# Shaping an antibody interface against nucleoside 2-deoxyribosyltransferase

Our target is nucleoside 2-deoxyribosyltransferase from Candidatus Dojkabacteria.

Target sequence: MKIYFAHSTAFDYQEEYYNPIHSASWSKDFELVFPHEHNAGLYDSQGEMRSFDLVVAEVSYPSTGLGIELGWANSIGIPILCIYKKRH

Starting antibody Fv: VH: QVQLQQSGAELVKPGASVKLSCKASGYTFTDYLMYWVKQRPGQGLEWIGEINPQDGKTNFNEKFKSKATLTVDKSSSTAYMQLSSLTSEDSAVYYCTRIIDRDYWGQGTLVTVSA VL: DIQMTQSPASLSVSVGETVTITCRASENIIKSLAWYQQKQGKSPQLLVYAASNLADGVPSRFSGSGSGTQYSLKINSLQSEDFGSYYCQHYYRKPRTFGGGTKLEIK

Predicted starting complex, target first:
Amino acid sequence: MKIYFAHSTAFDYQEEYYNPIHSASWSKDFELVFPHEHNAGLYDSQGEMRSFDLVVAEVSYPSTGLGIELGWANSIGIPILCIYKKRH
Amino acid sequence: QVQLQQSGAELVKPGASVKLSCKASGYTFTDYLMYWVKQRPGQGLEWIGEINPQDGKTNFNEKFKSKATLTVDKSSSTAYMQLSSLTSEDSAVYYCTRIIDRDYWGQGTLVTVSA
Amino acid sequence: DIQMTQSPASLSVSVGETVTITCRASENIIKSLAWYQQKQGKSPQLLVYAASNLADGVPSRFSGSGSGTQYSLKINSLQSEDFGSYYCQHYYRKPRTFGGGTKLEIK
């Protein structure tokens, strides 16, 4: 199962999003894709969207780029799980 | 394209306050955190703190918590740092920066505290 | 706070040589590390993020490596424009601390 972790850049996604996921025991059971951890040039989420089985989206901090990615996932029929903070 | 334009050099007296500005252009101001960094002459870099332009939330290095106040004006895409109760230890170049992913730095603002 | 110990503090080297600068973090920062170059009188510029990813426009003679608490920046075949100061910084959690810097001087 290949999971893409979508988010805006309008928050500290390393400390608040990536770090907790990497520390979770369940994270070892899946192939995790974090857009800003790649060491090979620009990550092309549009070109890779069909390869994901699930998109998990942190939606507390809106952006146009996040909205576009979720639009792509929805148009292809990839399941989207939205998560957010109770307050920020 | 992306530009962080900082305010000009300041010469100030001990005990005074100064407010530095950082005007962002070439990107959506509310999409990125803004960070502030101190560099004393001939010395290294110190992270002062950050502000989220979307909600004004701040986080500080404990060393600077009582020294610096961070604010933003979304309508002008400008971040501000006020330094209070100035001493000679505050004489430095201060940078604003957008550190996440494709960091861009302002040109720096020299603050000189002199009697 | 996570402490960053950078070494060496200075190097005197010639054009064409290979240089390695190291940073040690006081705890595991899981490759949440950036390298910056600062030339005299200029603001810092990003070279490397996520320990090993080159920022846009950075020449391939620069490379970052490391994991856990040990990280390195390598400059192959040094060029005259590479002289200046170099800093590592972690961004694993707040506060985001810098290494003490390395001044790279022409021999």
């Amino acid at each position: 199962m290949k999971i893409y972790f979508a988010h805006s850049t309008a928050f500290d996604y390393q400390e608040e999003y990536y770090n907790p996921i990497h520390s979770a025991s369940w994270s070892k059971d899946f192939e995790l894709v974090f857009p800003h951890e790649h060491n090979a040039g620009l990550y092309d989420s549009q070109g890779e969207m069909r390869s994901f089985d699930l998109v998990v989206a942190e939606v507390s901090y809106p952006s146009t780029g996040l909205g576009i990615e979720l639009g792509w996932a929805n148009s292809i029929g990839i399941p989207i799980l939205c998560i957010y903070k109770k307050r920020h | 394209q992306v530009q962080l334009q900082q305010s000009g050099a300041e010469l100030v007296k001990p005990g005074a306050s100064v407010k530095l500005s950082c005007k962002a252009s070439g990107y959506t101001f509310t999409d990125y955190l803004m960070y502030w960094v101190k560099q004393r002459p001939g010395q290294g870099l110190e992270w002062i703190g950050e502000i989220n332009p979307q909600d004004g939330k701040t986080n500080f290095n404990e060393k600077f918590k009582s020294k610096a106040t961070l604010t933003v004006d979304k309508s002008s895409s400008t971040a501000y740092m006020q330094l209070s109760s100035l001493t000679s230890e505050d004489s430095a170049v201060y940078y604003c920066t957008r550190i996440i992913d494709r960091d861009y730095w302002g040109q720096g603002t020299l603050v000189t505290v002199s009697a | 706070d996570i402490q960053m110990t950078q070494s060496p503090a200075s190097l005197s080297v010639s054009v064409g040589e290979t240089v390695t600068i190291t940073c040690r973090a006081s705890e595991n920062i899981i490759k949440s590390l950036a390298w910056y170059q600062q030339k005299q009188g200029k603001s810092p510029q990003l070279l490397v993020y996520a320990a090993s990813n080159l920022a846009d426009g950075v020449p391939s003679r620069f490379s970052g490596s490391g994991s856990g608490t040990q990280y390195s920046l390598k400059i192959n075949s040094l060029q005259s424009e590479d002289f200046g100061s170099y800093y590592c910084q972690h961004y694993y959690r707040k506060p985001r601390t810098f290494g003490g810097g390395t001044k790279l001087e022409i021999k």

Every structure and binding outcome here comes from computational prediction, and none has been measured.

## Around the target's T9 to N19 stretch

Trial 1 makes four mutations: H:Q54G, H:I100L, L:Y92L and L:R96I. (H: and L: mark the antibody's heavy and light chains, each numbered sequentially; target residues have no prefix.) H:Q54 rests against A10 and hydrogen-bonds to the backbone of P62, while H:I100 leans on Y13. L:Y92 lies against N19 and bonds to it through its own backbone, and L:R96 forms a salt bridge with D12.

The set is predicted to destabilize the complex severely, so the parent sequence, our best design so far, stays as it is. The variant has no reliable pose to inspect. Losing the positive charge beside D12 is a plausible cause, but we cannot separate it from the other changes.

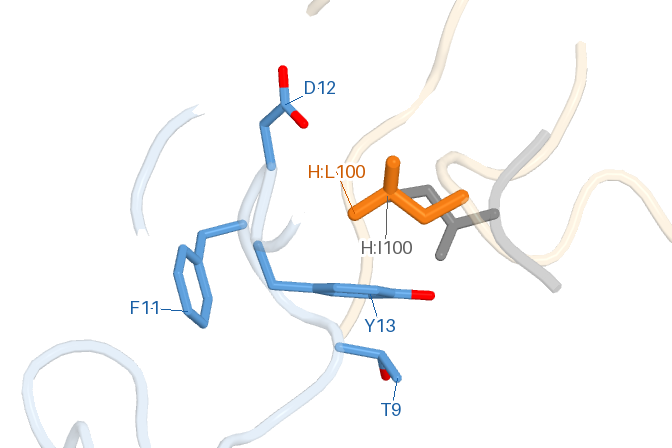
H:I100L laid onto the parent's pose, with the old side chain in gray, the new one in orange, and target residues T9, F11, D12 and Y13 in blue. Dashes in these pictures mark polar contacts in a single prediction; the text follows the consensus of the predictions, so the two can differ.

Trial 2 combines H:L33S, H:D101L and L:Y91Q. In the parent, H:L33 sits against F11 and D12, H:D101 hydrogen-bonds to H36, and L:Y91 contacts Q14. The modelled interface deteriorates sharply, and the antibody's placement becomes uncertain. We have traded two largely nonpolar side chains for smaller polar ones and removed a carboxylate, and any of these could be responsible.

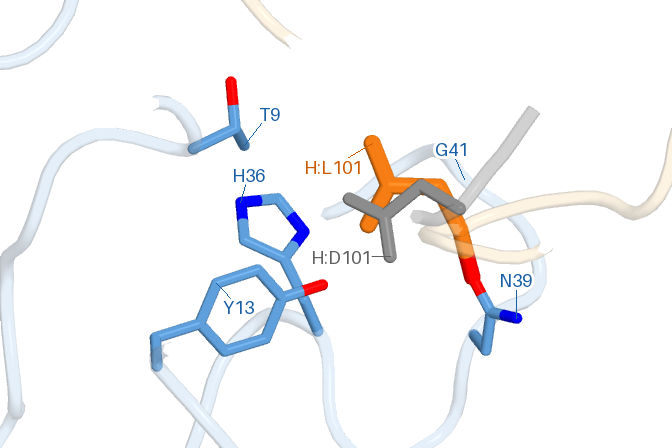
H:D101L with target residues T9, Y13, H36 and N39.

Trial 3 is a single mutation, H:Y32F, which takes the hydroxyl off a ring lying against T9. Predicted binding is essentially unchanged, and we keep the parent sequence. Phenylalanine meets T9 as tyrosine does, which suggests that the ring supplies the contact and the hydroxyl adds little.

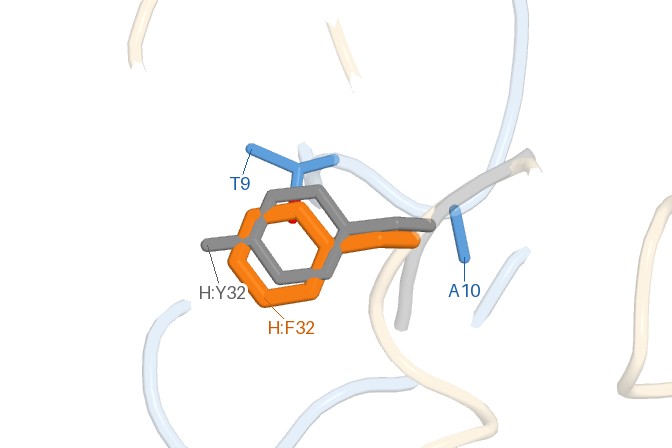
H:Y32F beside target residues T9 and A10.

In trial 4, H:Y32F returns with H:T30I, H:D101S and L:S32M. Besides the ring on T9 and the bond to H36, this involves H:T30, which grazes A10, and L:S32, which touches Q14 and hydrogen-bonds to it. These mutations are predicted to weaken binding greatly, and no dependable pose emerges. Since H:Y32F alone is neutral, suspicion falls on the others, perhaps the lost acid or a long methionine crowding Q14.

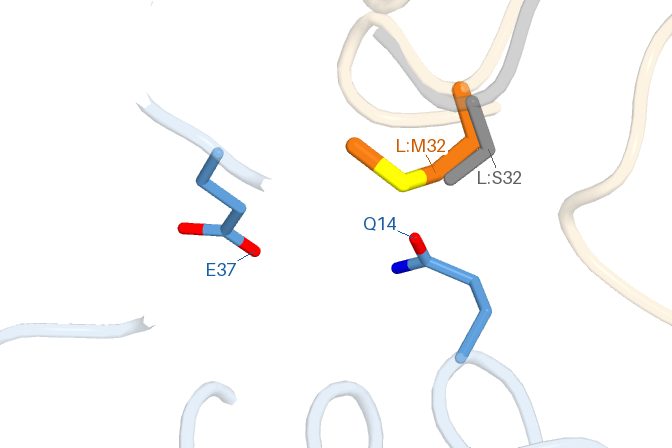
L:S32M laid onto the parent's pose, near target residues Q14 and E37.

Trial 5 brings H:D31Q, H:R102M, L:Y92S and L:K94Y. The backbone of H:D31 hydrogen-bonds to T9 and A10, H:R102 brushes L42, and L:Y92 engages N19. L:K94 forms salt bridges with D12 and E15, and its backbone also bonds to E15.

The prediction is a strongly destabilized complex, with no trustworthy geometry. Tyrosine cannot replace lysine's charge against an acidic patch, so that is a reasonable suspect, though it is not tested alone.

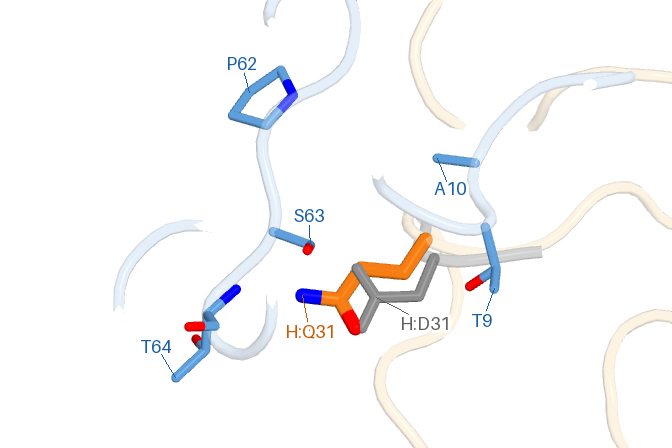
H:D31Q laid onto the parent's pose, with target residues T9, A10, P62 and S63.

Trial 6 joins H:D31L, H:L33E, L:N53S and L:K94Y. We have seen H:D31 at T9 and A10, H:L33 at F11 and D12, and L:K94 at D12 and E15. L:N53 reaches another loop, touching N39 and bonding to the backbone of H38.

Here the modelled interface deteriorates badly, leaving the new contacts unreadable. Electrostatics offers a possible explanation: the variant adds a negative charge near D12 while taking a positive one away.

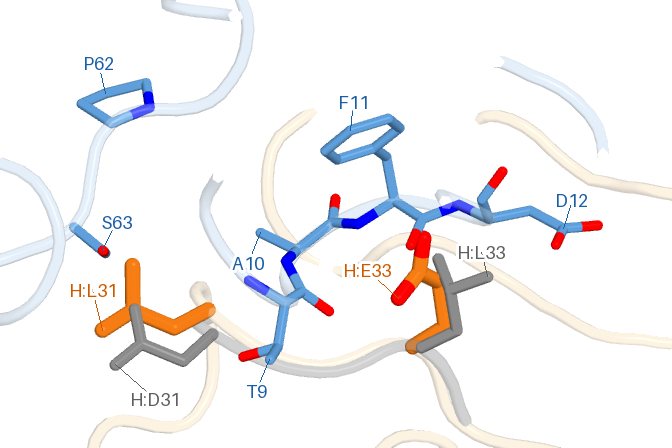
H:L33E and H:D31L laid onto the parent's pose, with target residues T9, A10, F11 and D12.

## The H36 to L42 loop and its neighbours

Trial 7 takes L:N53S by itself, shortening the residue that meets H38 and N39. The predicted stability of the complex holds about level, and the parent sequence stays. Serine only skims those residues, but nearby L:Y49 now contacts N39 and hydrogen-bonds to the backbone of A40. The neighbour may be making up for what is lost.

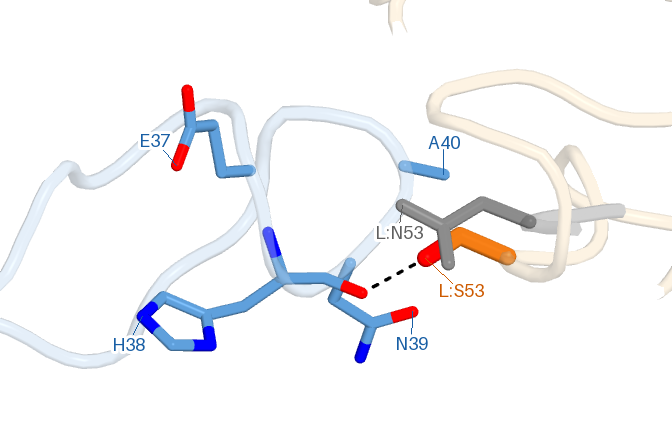
L:N53S alongside target residues E37, H38, N39 and A40.

Trial 8, H:D101H, puts a histidine in place of the aspartate that bonds to H36. This one mutation is predicted to weaken binding drastically. There is no credible pose to examine, but this time we can assign the loss to a single position. Histidine is bulkier and lacks the negative charge, and either difference could matter beside the target's own histidine.

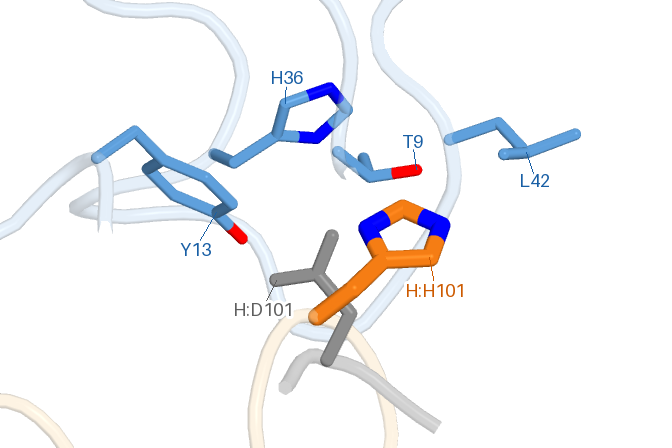
H:D101H among target residues T9, Y13, H36 and L42.

Trial 9 introduces H:R102H, L:A50R and L:S52A. The old residues are peripheral: H:R102 is in glancing contact with L42, as is L:A50 with H36, and L:S52 has no consistent partner. On balance, the modelled interface neither improves nor deteriorates, so we keep the parent.

The antibody does shift, however. L:R50 forms a salt bridge with E37, lies against H22 and E37, and bonds to N19. H:H102 grazes H36, and L:A52 remains unengaged. L:S32 and L:Y91 gain bonds to N19 and L:Y49 meets E37, while H:Q54 releases A10 and P62 and H:D101 loses its bond to H36. Light-chain gains appear to offset heavy-chain losses.

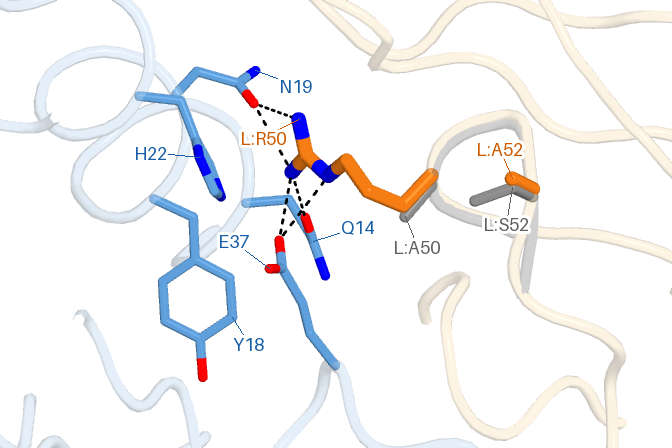
L:A50R and L:S52A, with the parent laid onto the new pose, near target residues Q14, N19, H22 and E37.

For trial 10 we have H:D101E, L:S32T and L:Y49F. The first two alter the hydrogen-bond partners of H36 and Q14, and the third alters a framework tyrosine just within reach of H36 and H38. Predicted binding is much the same, and these mutations are not carried forward.

H:E101 and L:T32 still touch their partners, without the hydrogen bonds. L:F49 settles against N39 and A40, and H:I100 picks up T9. Notice that the bond to H36 has again gone at no net cost. Set beside trial 8, this hints that having an acid at H:101 matters more than that particular bond.

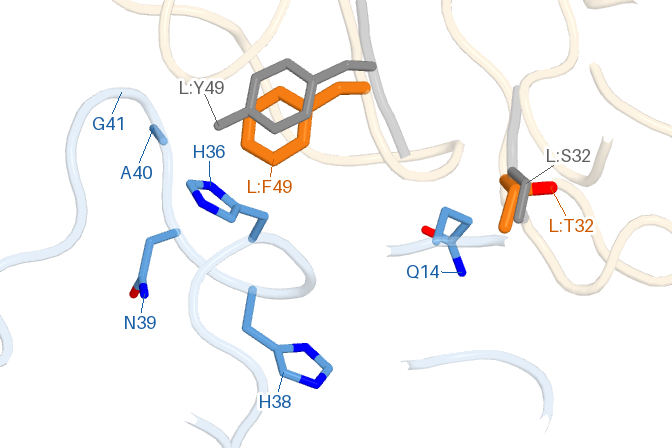
L:Y49F and L:S32T with target residues Q14, H36, H38, N39 and A40.

Trial 11 combines H:D101S, L:Y91F and L:R96L, at positions that engage H36, Q14 and D12 respectively. Together they are predicted to destabilize the complex heavily, and the binding geometry is unresolved. Removing the acid at H:101 and removing the charge that pairs with D12 are both candidate causes, as in earlier trials.

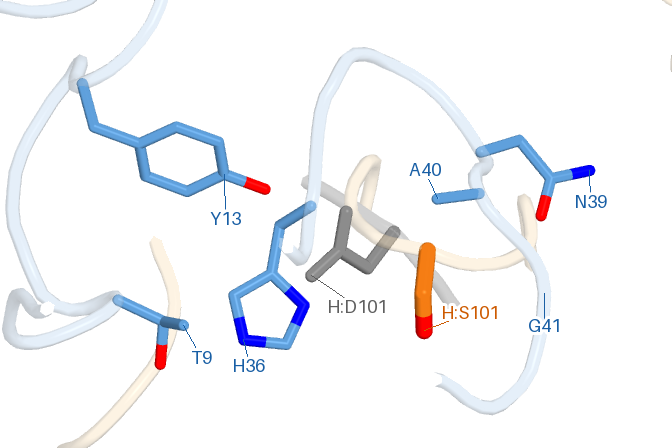
H:D101S with target residues T9, Y13, H36 and N39.

## The aromatic residues Y13, F11 and Y61

Trial 12 makes H:Y32F, H:I100D and L:Y49Q. The parent has H:Y32 on T9, H:I100 on Y13, and L:Y49 at the edge of H36 and H38. The modelled interface improves, and this variant becomes the parent sequence.

H:D100 stays against Y13 and adds a hydrogen bond to it. H:F32 keeps T9, and L:Q49 has no lasting contact. Tyrosine offers polar groups as well as a ring, so an aspartate can be a good partner for it. The new bond is an attractive explanation, although this trial does not isolate it.

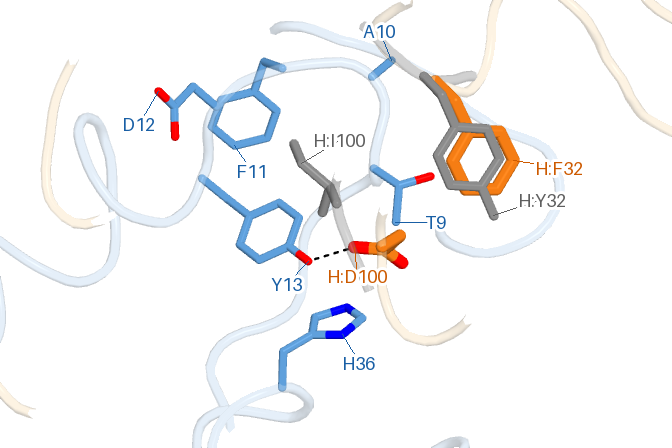
H:I100D and H:Y32F with target residues T9, A10, Y13 and H36.

Trial 13 is H:N52R, replacing an asparagine that hydrogen-bonds to the backbone of A10. The mutation is predicted to strengthen binding, and it joins the parent sequence. Arginine gives up that bond and lies against F11 and Y61. Its long side chain and flat, charged tip generally suit aromatic rings, which probably outweighs the lost bond.

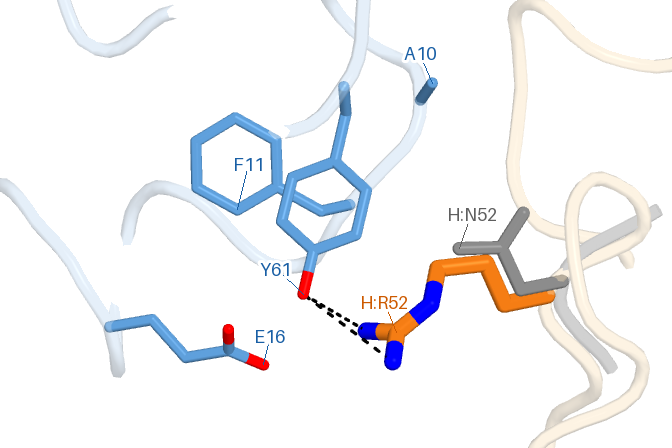
H:N52R with target residues A10, F11, E16 and Y61.

## The light chain at Q14

Trial 14, L:Y91L, exchanges the aromatic ring against Q14 for a branched aliphatic side chain. This is predicted to weaken binding, so the tyrosine stays. Leucine hardly reaches Q14, and L:S32 loses its close fit against that residue too. The broad ring may help hold Q14 against the light chain.

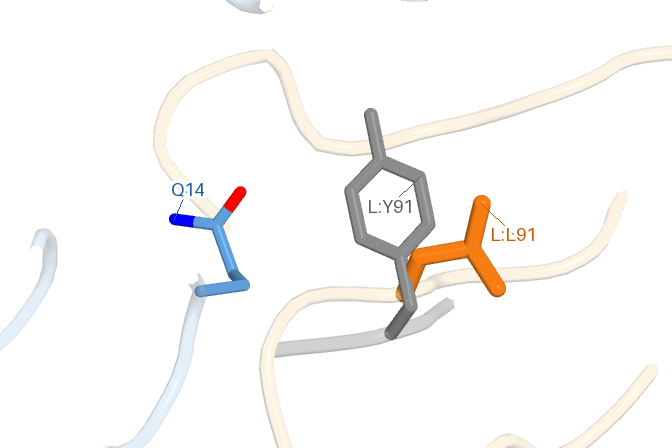
L:Y91L beside target residue Q14.

Trial 15 tests L:S32T alone, adding a methyl group to the serine that touches and bonds to Q14. The change is predicted to stabilize the complex, and we carry it forward. Threonine keeps the contact but loses the hydrogen bond, so the contacts do not explain the gain. A snugger fit is possible. The same mutation belongs to a neutral set in trial 10, where its companions and parent differ.

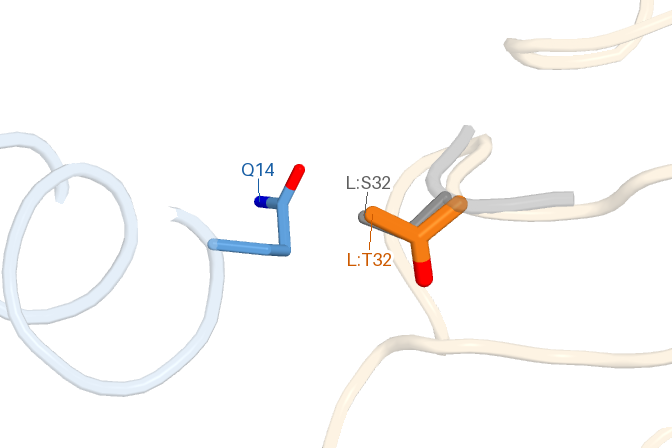
L:S32T beside target residue Q14.

## Across the T9 and H36 loops

Trial 16 combines H:T28I, H:D101E, L:N53S and L:R96K. In the current parent, H:T28 has no regular target partner, H:D101 touches and bonds to H36, L:N53 rests on N39, and L:R96 pairs with D12. With these changes the modelled interface improves, and all four enter the parent sequence.

H:E101 lies against both H36 and L42, without the hydrogen bond. L:S53 meets A40 and bonds to its backbone, L:K96 preserves the salt bridge, and H:I28 remains unengaged. Every charge is conserved while the contacts along the H36 loop change. That may underlie the gain, but no single mutation can take the credit.

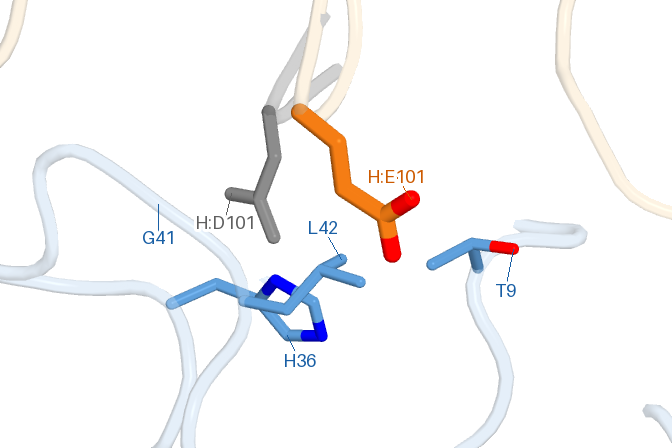
H:D101E with target residues T9, H36, G41 and L42.

Trial 17 is H:D31F, at a residue that bonds to T9 and A10 through its backbone. The mutation is predicted to destabilize the complex severely, and the aspartate stays.

The backbone bonds survive, and L:K31 even gains contact with H38. But H:R52 comes away from F11, and H:Q54 no longer rests on A10 and Y61. The bulky ring, or the missing charge, may disturb how the neighbouring heavy-chain loop sits. A side chain can evidently matter even when the residue's direct bonds belong to its backbone.

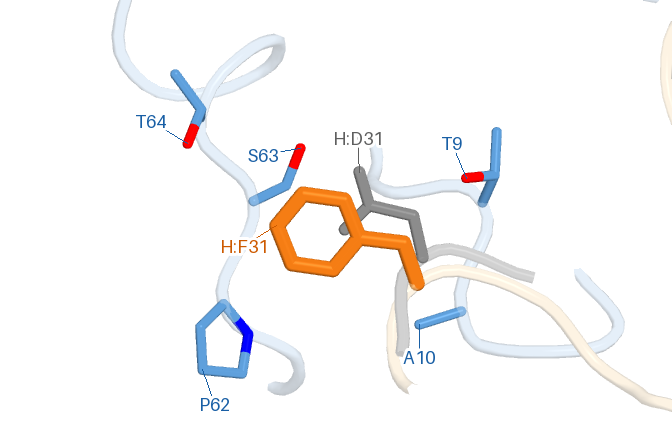
H:D31F with target residues T9, A10, P62, S63 and T64.

## The whole interface

The best design is the one from trial 16. It carries H:T28I, H:Y32F, H:N52R, H:I100D, H:D101E, L:S32T, L:Y49Q, L:N53S and L:R96K. Together these are predicted to strengthen binding greatly over the start, and the interface is modelled with confidence.

Final sequence: VH: QVQLQQSGAELVKPGASVKLSCKASGYIFTDFLMYWVKQRPGQGLEWIGEIRPQDGKTNFNEKFKSKATLTVDKSSSTAYMQLSSLTSEDSAVYYCTRIDERDYWGQGTLVTVSA VL: DIQMTQSPASLSVSVGETVTITCRASENIIKTLAWYQQKQGKSPQLLVQAASSLADGVPSRFSGSGSGTQYSLKINSLQSEDFGSYYCQHYYRKPKTFGGGTKLEIK

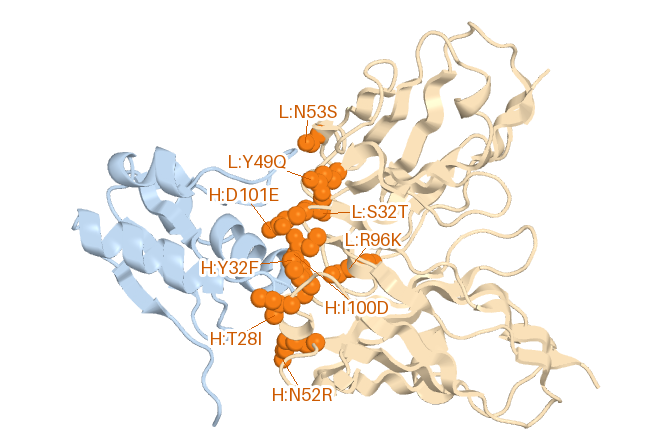
The final complex, with the target in pale blue, the antibody in pale orange, and side chains that differ from the start as orange spheres.

So what does this target want from a binder? At its acidic patch, the predictions favor positive charge. L:K94 pairs with D12, E15 and E16, and either lysine or arginine at L:96 pairs with D12. Alongside them, L:R93 rests on E15 and L:Y92 engages N19.

From T9 to Y13, they favor close packing combined with hydrogen bonds: aspartate at H:31, an aromatic ring at H:32, leucine retained at H:33, and aspartate at H:100. Arginine at H:52 covers F11 and Y61, also bonding to Y61 in the final model, while H:Q54 holds the backbone of P62.

Near Q14, the preference is for threonine at L:32 and for tyrosine over leucine at L:91. Along the H36 loop, it is for an acid at H:101, with serine at L:53 meeting A40 in the best design.

The clearest things to avoid are histidine at H:101, phenylalanine at H:31 and, less severely, leucine at L:91, each predicted to weaken binding on its own. The predictions also disfavor removing the positive charges facing D12, though that evidence comes entirely from mutations made in combination.